Student: The target is the LigA subunit domain-containing protein of an extradiol ring-cleavage dioxygenase, LigAB, from a Hyphomicrobiales bacterium, possibly shown as a single domain. Its sequence is: MSAYQINKLCHRVYHDIPFREAVKADPANAVKDWPLTDEQRKALLEGDVKRLYEWGTHPFLLAHFTRWGLFGLTPALYAERIKDAKDPVV
The binder is a nanobody, numbered sequentially along the chain, and its starting sequence is: QVQLVESGGGLVQAGGSLRLSCVVSGSVSNVFARGWYRQAPGKQRELVAAILEIGPTFYVDSVKGRFTISKDNAKKTVYLQMNSLKPEDTADYFCNLELYGDPDGDVWGQGTQVTVSS

The predicted pose of the binder on its target:
Amino acid sequence: MSAYQINKLCHRVYHDIPFREAVKADPANAVKDWPLTDEQRKALLEGDVKRLYEWGTHPFLLAHFTRWGLFGLTPALYAERIKDAKDPVV
Amino acid sequence: QVQLVESGGGLVQAGGSLRLSCVVSGSVSNVFARGWYRQAPGKQRELVAAILEIGPTFYVDSVKGRFTISKDNAKKTVYLQMNSLKPEDTADYFCNLELYGDPDGDVWGQGTQVTVSS
């Protein structure tokens, strides 16, 4: 499964303040029109950073969700969920 | 009020090592990440290495195994140890702080030049 669209979304979160605020306010609505699979959309909305990382999401961009508290993530929750994540196969 | 000052750049032969330092002056309390970025002439600035305040480190693939980011909170300093340097590592190197909460909370240094000769 390609993480290409998830990485594009992470990049936009990093660079686009209006989009980042939309994700804060209503995460389901903010991501509904992105070209994601149902499995990918569910993982984002649940803050399932382990699965997102294992699919190939860039880990530094992914960690930025905790910078702004997106998808229910805090630094502690991120650290707990990512600790057993396996590096993705290239 | 918060300032970053890089040092440790210079001219080095391929295969050599340099240690970059970035000293943080002023008060900062809500750090998310500390990072090193680089920019070669005519290229976009790229992440080289980052360390989250909570511990995890990140590296761009081209430097993995050769570069190590670390921090010393007592000295308010972040380091980049660069080993096995290659001519393609030649760039201006910038340190950066990212802060929690504020979308405009990034702090950048002025940069230090690294030149790797073959």
Where does the binder sit?

Tutor: On helices of the target, in the computed model. F60, A63 and H64 form a largely nonpolar patch, R67 adds positive charge beside it, and P75 and Y78 lie at another edge. The binder's F32 (CDR1) lies against A63, H64 and R67. L47, A50, L52 and F58 gather around F60, while I54 reaches P75 and Y78. In CDR3, E98 and D106 form salt bridges with R67, and Y100 rests on R67 and P75. All of this, like every outcome we discuss, is inferred by a structure prediction model; nothing has been measured.

Student: The first trial changes two CDR3 residues, E98Y + Y100R. Is it correct to say that this variant outperforms the working design in predicted binding?

Tutor: Incorrect; it is predicted to underperform. The binder's E98 had a hydrogen bond to H64 and a salt bridge with R67. Y98 touches F60, H64 and R67 but has neither polar link, and R100 keeps P75 while losing R67. A likely reason is charge: the pair removes a negative side chain near the target's R67 and adds a positive one. The starting design stays the working design.

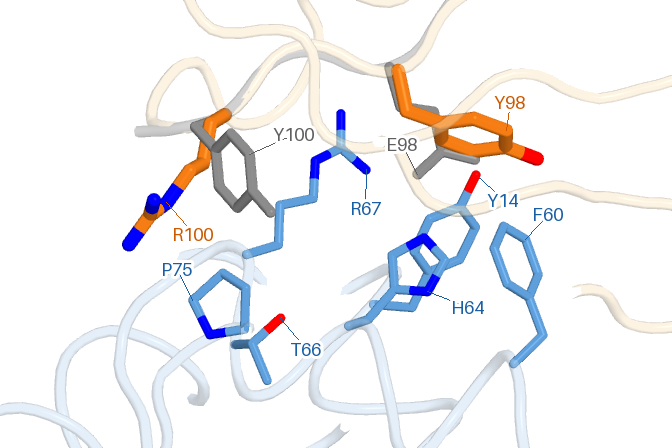
Close-up of E98Y + Y100R, with the old side chains gray, the new ones orange and target residues Y14, F60, H64, T66, R67 and P75 blue. Only one of the repeated predictions is pictured each time, with dashes for its possible hydrogen bonds; the text goes by what most predictions agree on, which may be fewer bonds.

Student: Trial 2 is L52D + Y100V, one replacement in CDR2 and one in CDR3. Is it a gain-of-affinity change?

Tutor: No, it reduces predicted affinity, and by a wide margin. L52 sat on the target's F60 and A63, and Y100 on R67 and P75. The model finds no reliable placement for the variant, so there are no new contacts to read. Aspartate's charge probably suits that nonpolar patch badly, but the two replacements can't be separated. The working design is unchanged.

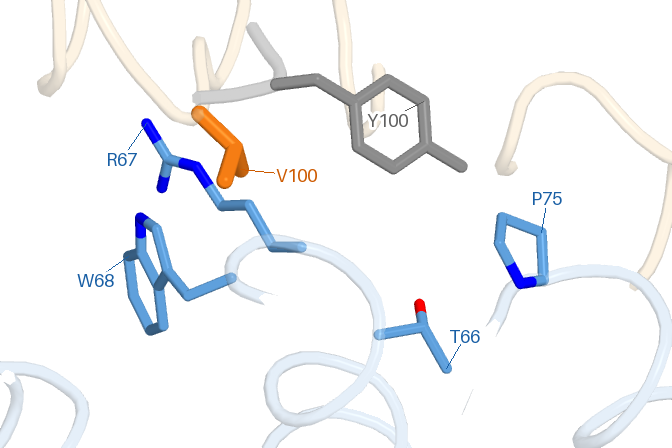
Close-up of Y100V, laid onto the earlier design's pose, with target residues T66, R67, W68 and P75.

Student: Trial 3 is D102N in CDR3. How does it stack up against the working design on predicted binding?

Tutor: Roughly level. D102 only grazes the target's R67 and W68 at this stage, and N102 has no steady contact. Asparagine is similar in size but uncharged; with so little contact at stake, the swap plausibly has little to disturb. It isn't carried forward.

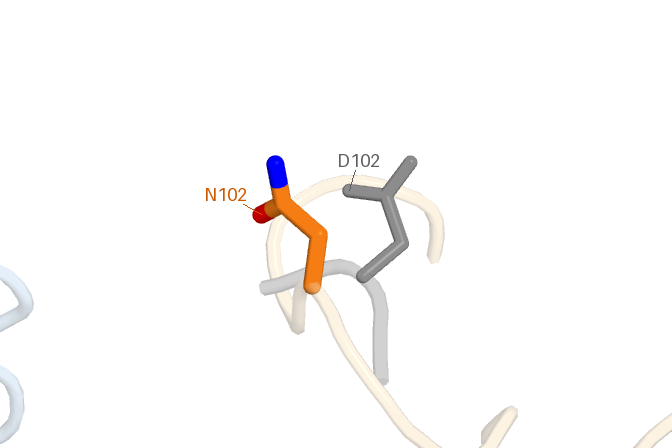
Close-up of D102N, with no target residue close enough to be drawn.

Student: Trial 4 is A50E + F58Y, both in CDR2. What does it do to the strength of the modelled complex?

Tutor: Weakens it severely, according to the prediction. A50 and F58 both lie on the target's F60, and F58 also touches P59. The variant gets no dependable pose. A plausible cause is glutamate bringing bulk and charge to where a tiny alanine faced an aromatic ring, though F58Y may contribute. The working design stays.

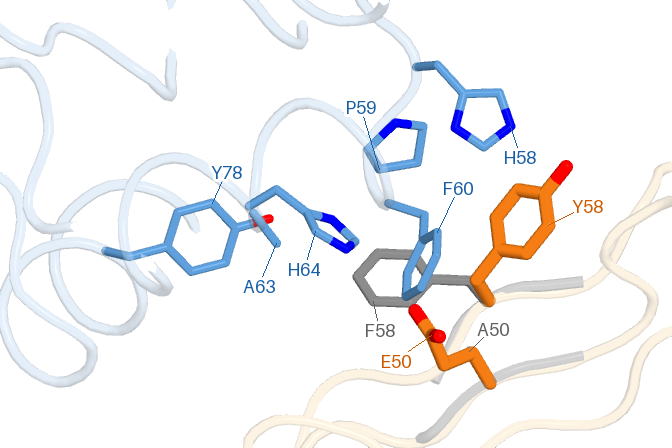
Close-up of F58Y + A50E, laid onto the earlier design's pose, with target residues H58, P59, F60, A63, H64 and Y78.

Student: Trial 5 is A33M in CDR1 with L99G in CDR3. Which way does predicted binding move?

Tutor: Upward: binding is predicted to improve, so A33M + L99G is carried forward. A33 hardly reached the target's F60, whereas M33 rests against it. At 99, the hydrogen bond to R67 comes from the binder's backbone, and glycine keeps it. The pose also shifts: L52 gains H64, and I54 gains A63 and T66, while L47 loses F60, F58 loses P59 and E98 loses its hydrogen bond to H64. Methionine's larger nonpolar surface may help, but the pair was tried only together.

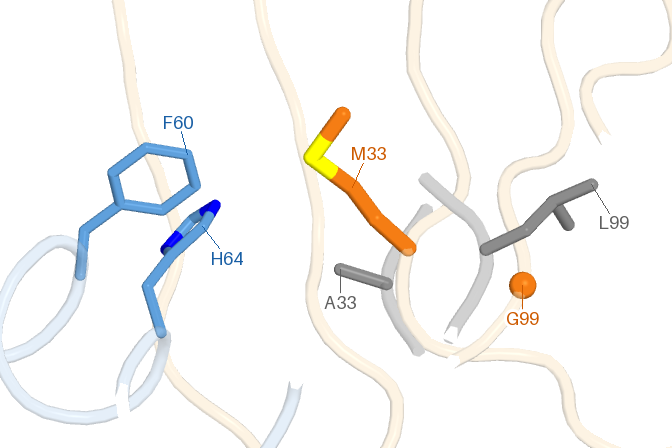
Close-up of L99G + A33M, with target residues F60 and H64.

Student: Trial 6 is T57Y, in CDR2. Is it correct to say that it outperforms the new working design in predicted binding?

Tutor: Incorrect; it is predicted to underperform. T57 merely brushed the target's F60, and Y57 finds no steady contact at all. Nearby, L47 gains F60 as A50 loses it. The larger tyrosine perhaps fits poorly here, but the contacts give no clear explanation. The replacement is dropped.

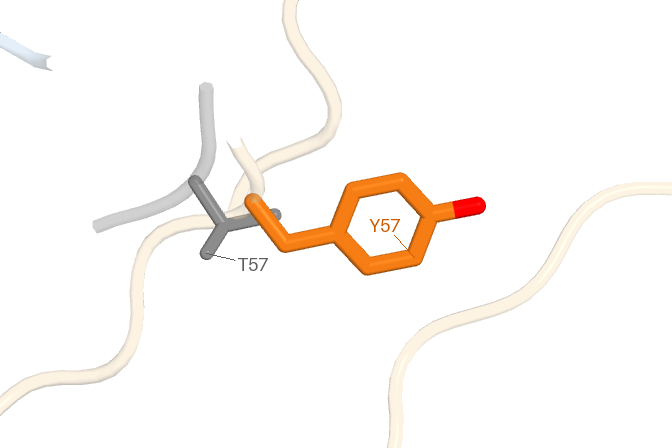
Close-up of T57Y, with no target residue close enough to be drawn.

Student: Trial 7 is D104E in CDR3. Is it a gain-of-affinity substitution?

Tutor: No, predicted affinity is about unchanged. Neither D104 nor E104 makes steady contact with the target, and both carry a negative charge, so a small effect is unsurprising. The working design keeps D104.

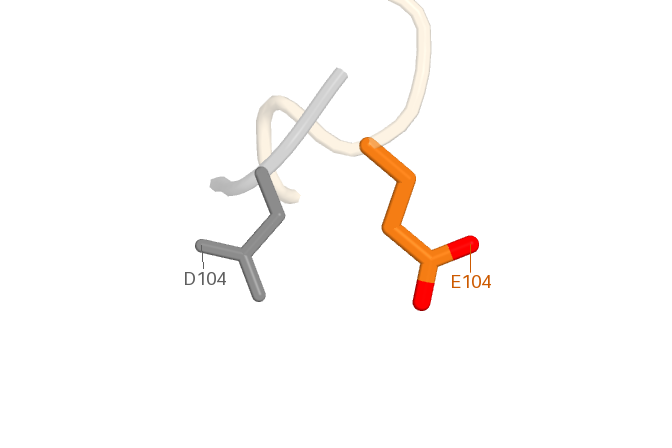
Close-up of D104E, with no target residue close enough to be drawn.

Student: Trial 8 is Y100W, on its own. How does it stack up on predicted binding?

Tutor: Far behind the working design. Y100 now touches the target's T66, R67 and P75, and W100 touches the same three, so the contact list doesn't explain the drop. Tryptophan is bulkier and lacks tyrosine's hydroxyl; either difference might matter. Y100 stays.

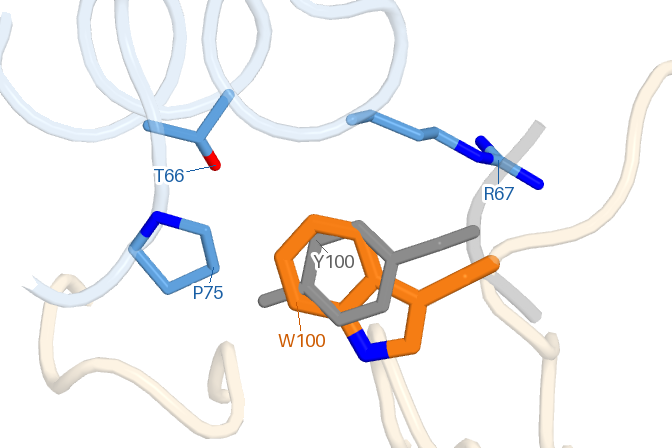
Close-up of Y100W, with target residues T66, R67 and P75.

Student: Trial 9 is M33R, at the CDR1 position changed earlier. What does it do to the strength of the modelled complex?

Tutor: Weakens it, by prediction. R33 still lies on the target's F60 and even gains a hydrogen bond to Y14, while P56 loses A63. The likely cost is putting a positive charge against a nonpolar ring, which the extra bond doesn't repay. M33 stays.

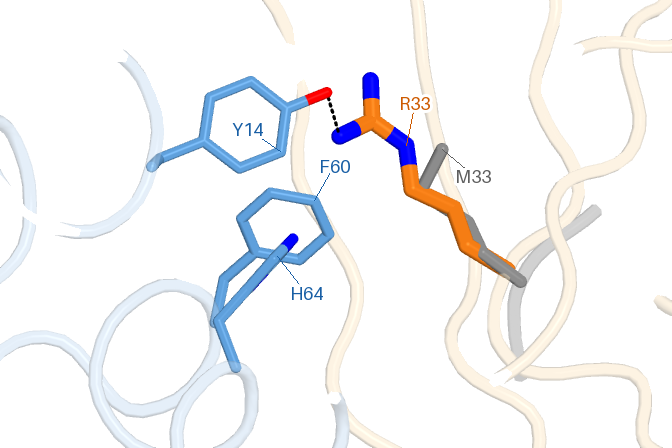
Close-up of M33R, with target residues Y14, F60 and H64.

Student: Trial 10 is F32P + Y100V, in CDR1 and CDR3. Which way does predicted binding move?

Tutor: Downward, and steeply. F32 covered the target's A63, H64 and R67, and Y100 covered T66, R67 and P75. The model offers no trustworthy pose for the variant. Both replacements remove an aromatic ring, a plausible shared cause, but the trial can't divide the loss between them. Neither is kept.

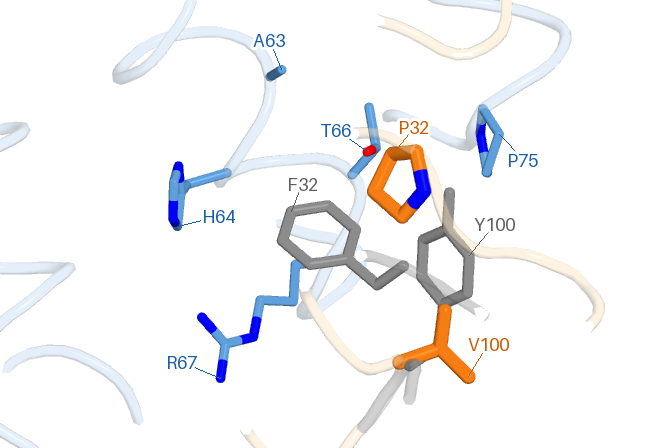
Close-up of Y100V + F32P, with target residues A63, H64, T66, R67 and P75.

Student: Trial 11 is F32M alone. Is it correct to say that it outperforms the working design in predicted binding?

Tutor: Incorrect; it is predicted to fall far short. M32 touches the same target residues as F32: A63, H64 and R67. The pose shifts, though. L47 gains F60, L52 trades F60 and H64 for A63, and I54 trades A63 for A79. Since methionine is also nonpolar, the missing aromatic ring is the likelier problem. F32 stays.

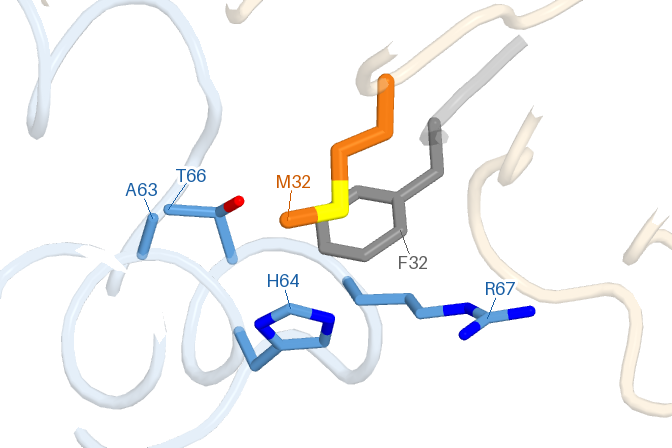
Close-up of F32M, with target residues A63, H64, T66 and R67.

Student: Trial 12 pairs F32L with P56K in CDR2. Is it a gain-of-affinity change?

Tutor: No, it greatly reduces predicted affinity. P56 had been lying on the target's P59 and A63, with F32 in its usual place, and the variant again gets no reliable pose. Leucine, like methionine, has no aromatic ring, though the lysine's charge may hurt too. The working design is unchanged.

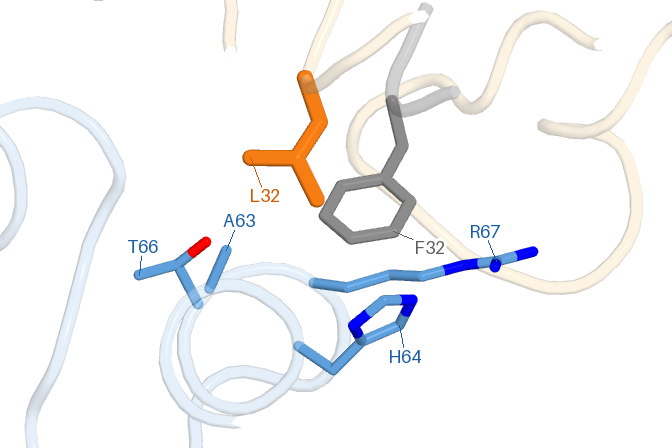
Close-up of F32L, with target residues A63, H64, T66 and R67.

Student: Trial 13 is I54V + P56V, both in CDR2. How does it stack up on predicted binding?

Tutor: Ahead of the working design, so both valines are carried forward. V54 keeps the target's P75 and Y78 but gives up A63 and T66. V56 keeps P59 and exchanges A63 for F60. Elsewhere L47 gains F60, while A50 loses F60 and L52 loses H64. Compact nonpolar side chains seem to suit this surface, but the contacts are a mixed exchange and the valines weren't tried separately.

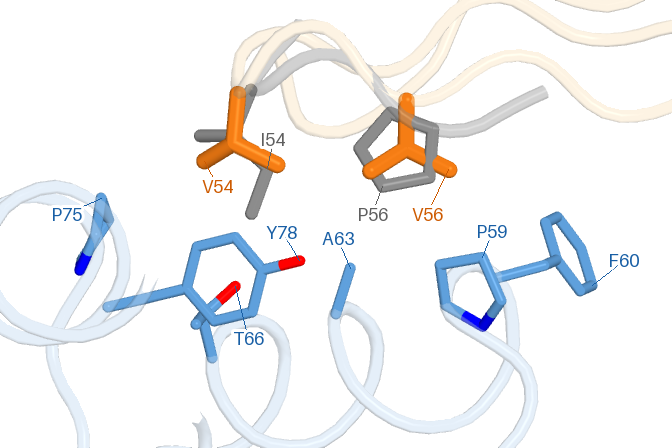
Close-up of I54V + P56V, with target residues P59, F60, A63, T66, P75 and Y78.

Student: Trial 14 is G105D, late in CDR3. What does it do to the strength of the modelled complex?

Tutor: Strengthens it, by prediction, and G105D is carried forward. Neither G105 nor D105 has steady contact with the target. The pose shifts instead: F32 trades A63 for P75, M33 gains H64, A50 gains F60, L52 loses F60 and V54 loses Y78. The added negative charge might favor the target's positively charged surface from a distance, but the contacts don't establish that.

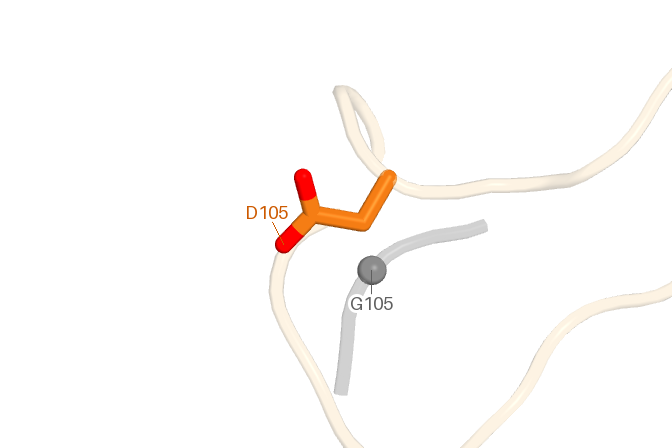
Close-up of G105D, with no target residue close enough to be drawn.

Student: Trial 15 is Y100L + D102F, both in CDR3. Which way does predicted binding move?

Tutor: Downward. In the current pose, D102 touches the target's I17 and forms a salt bridge with R20. F102 lies on R20, E21 and W68 without that bridge, and L100 keeps Y100's contacts with R67 and P75. The pose also reverts in part, with F32 back on A63 and M33 off H64. Losing the charge pairing is one plausible cause, losing tyrosine another. The working design stays.

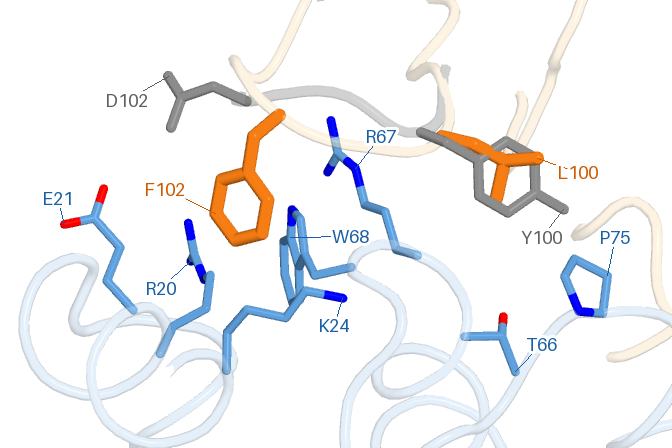
Close-up of D102F + Y100L, with the old binder laid onto the new pose and target residues R20, E21, K24, T66, R67, W68 and P75.

Student: Trial 16 is F32G + D106T, in CDR1 and CDR3. Is it correct to say that it outperforms the working design in predicted binding?

Tutor: Incorrect; it is predicted to do far worse. F32 held the target's H64, R67 and P75, while G32 scarcely meets R67. D106's salt bridge with R67 disappears, and T106 makes no steady contact. L52 gains F60, A63 and H64, but that evidently doesn't compensate. Losing both a ring and a charge fits the result, with their shares unknown. Neither replacement is kept.

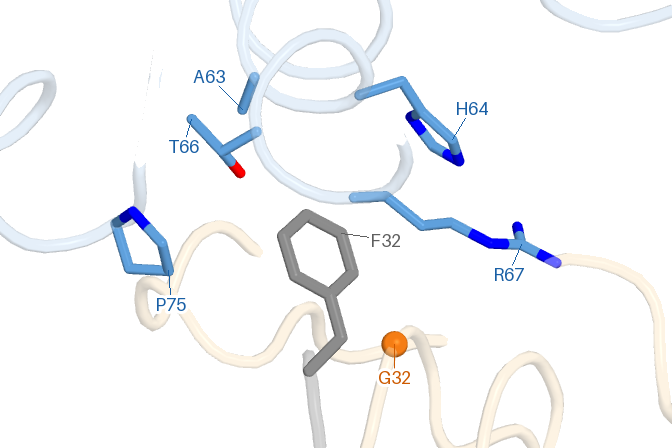
Close-up of F32G, with target residues A63, H64, T66, R67 and P75.

Student: Trial 17 is Y100P + D102G in CDR3. Is it a gain-of-affinity change?

Tutor: No, it sharply reduces predicted affinity. P100 loses the target's R67 and P75, keeping only a backbone hydrogen bond to W68. G102 loses I17 and the salt bridge with R20, and neighboring P103 lets go of Y14 and W68. Two useful side chains vanish together, so the blame can't be assigned to one. The working design stands.

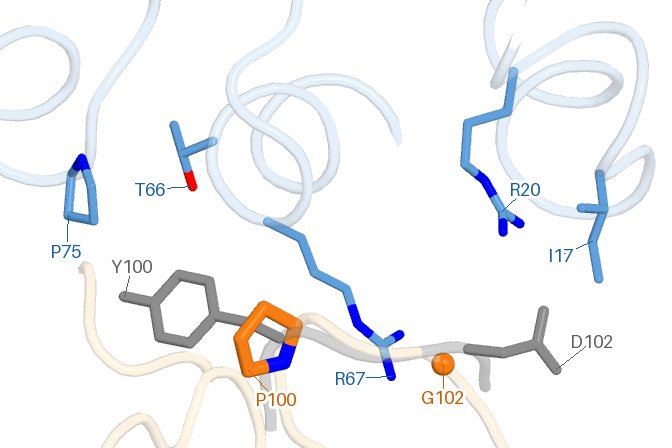
Close-up of Y100P + D102G, with target residues I17, R20, T66, R67 and P75.

Student: Which design is the overall best, then?

Tutor: The one carrying A33M, L99G, I54V, P56V and G105D, predicted to bind far better than the start. Its sequence is: QVQLVESGGGLVQAGGSLRLSCVVSGSVSNVFMRGWYRQAPGKQRELVAAILEVGVTFYVDSVKGRFTISKDNAKKTVYLQMNSLKPEDTADYFCNLEGYGDPDDDVWGQGTQVTVSS

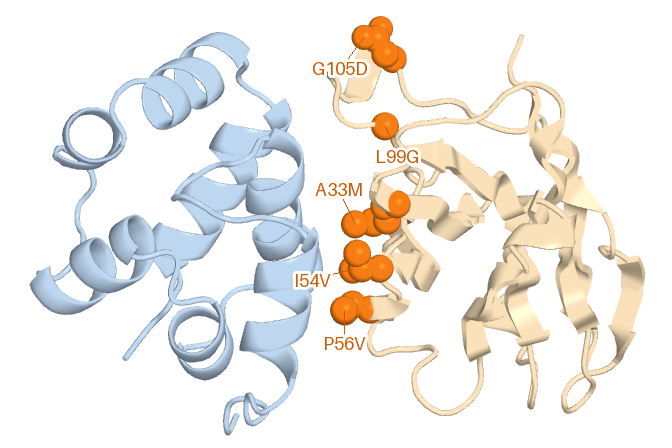
The whole final complex, with the target pale blue, the binder pale orange and the side chains that differ from the start shown as orange spheres.

Student: What does this target want from a binder?

Tutor: The predictions favor an aromatic anchor at 32: methionine alone failed badly there, and proline, leucine and glycine did so in pairs. They also favor tyrosine at 100, where even tryptophan did much worse and every other replacement lost ground in company. Position 33 favors a nonpolar side chain over arginine beside F60. Around that same ring, keep L47, A50, L52 and F58; adding acid at 50 or 52 went with large losses, though always in pairs.

Facing R67, keep the negative charges of E98 and D106, with the caution that each was tested only alongside another change. D102 mattered little while it barely touched the target, but in the final pose it pairs with R20, so it is worth keeping. Valines at 54 and 56 are favored as a pair. Away from direct contact, D105 helped, T57Y hurt and D104E made little difference, so contacts alone don't predict everything. Above all, avoid stripping the rings from 32 and 100 or placing charge against the F60 patch.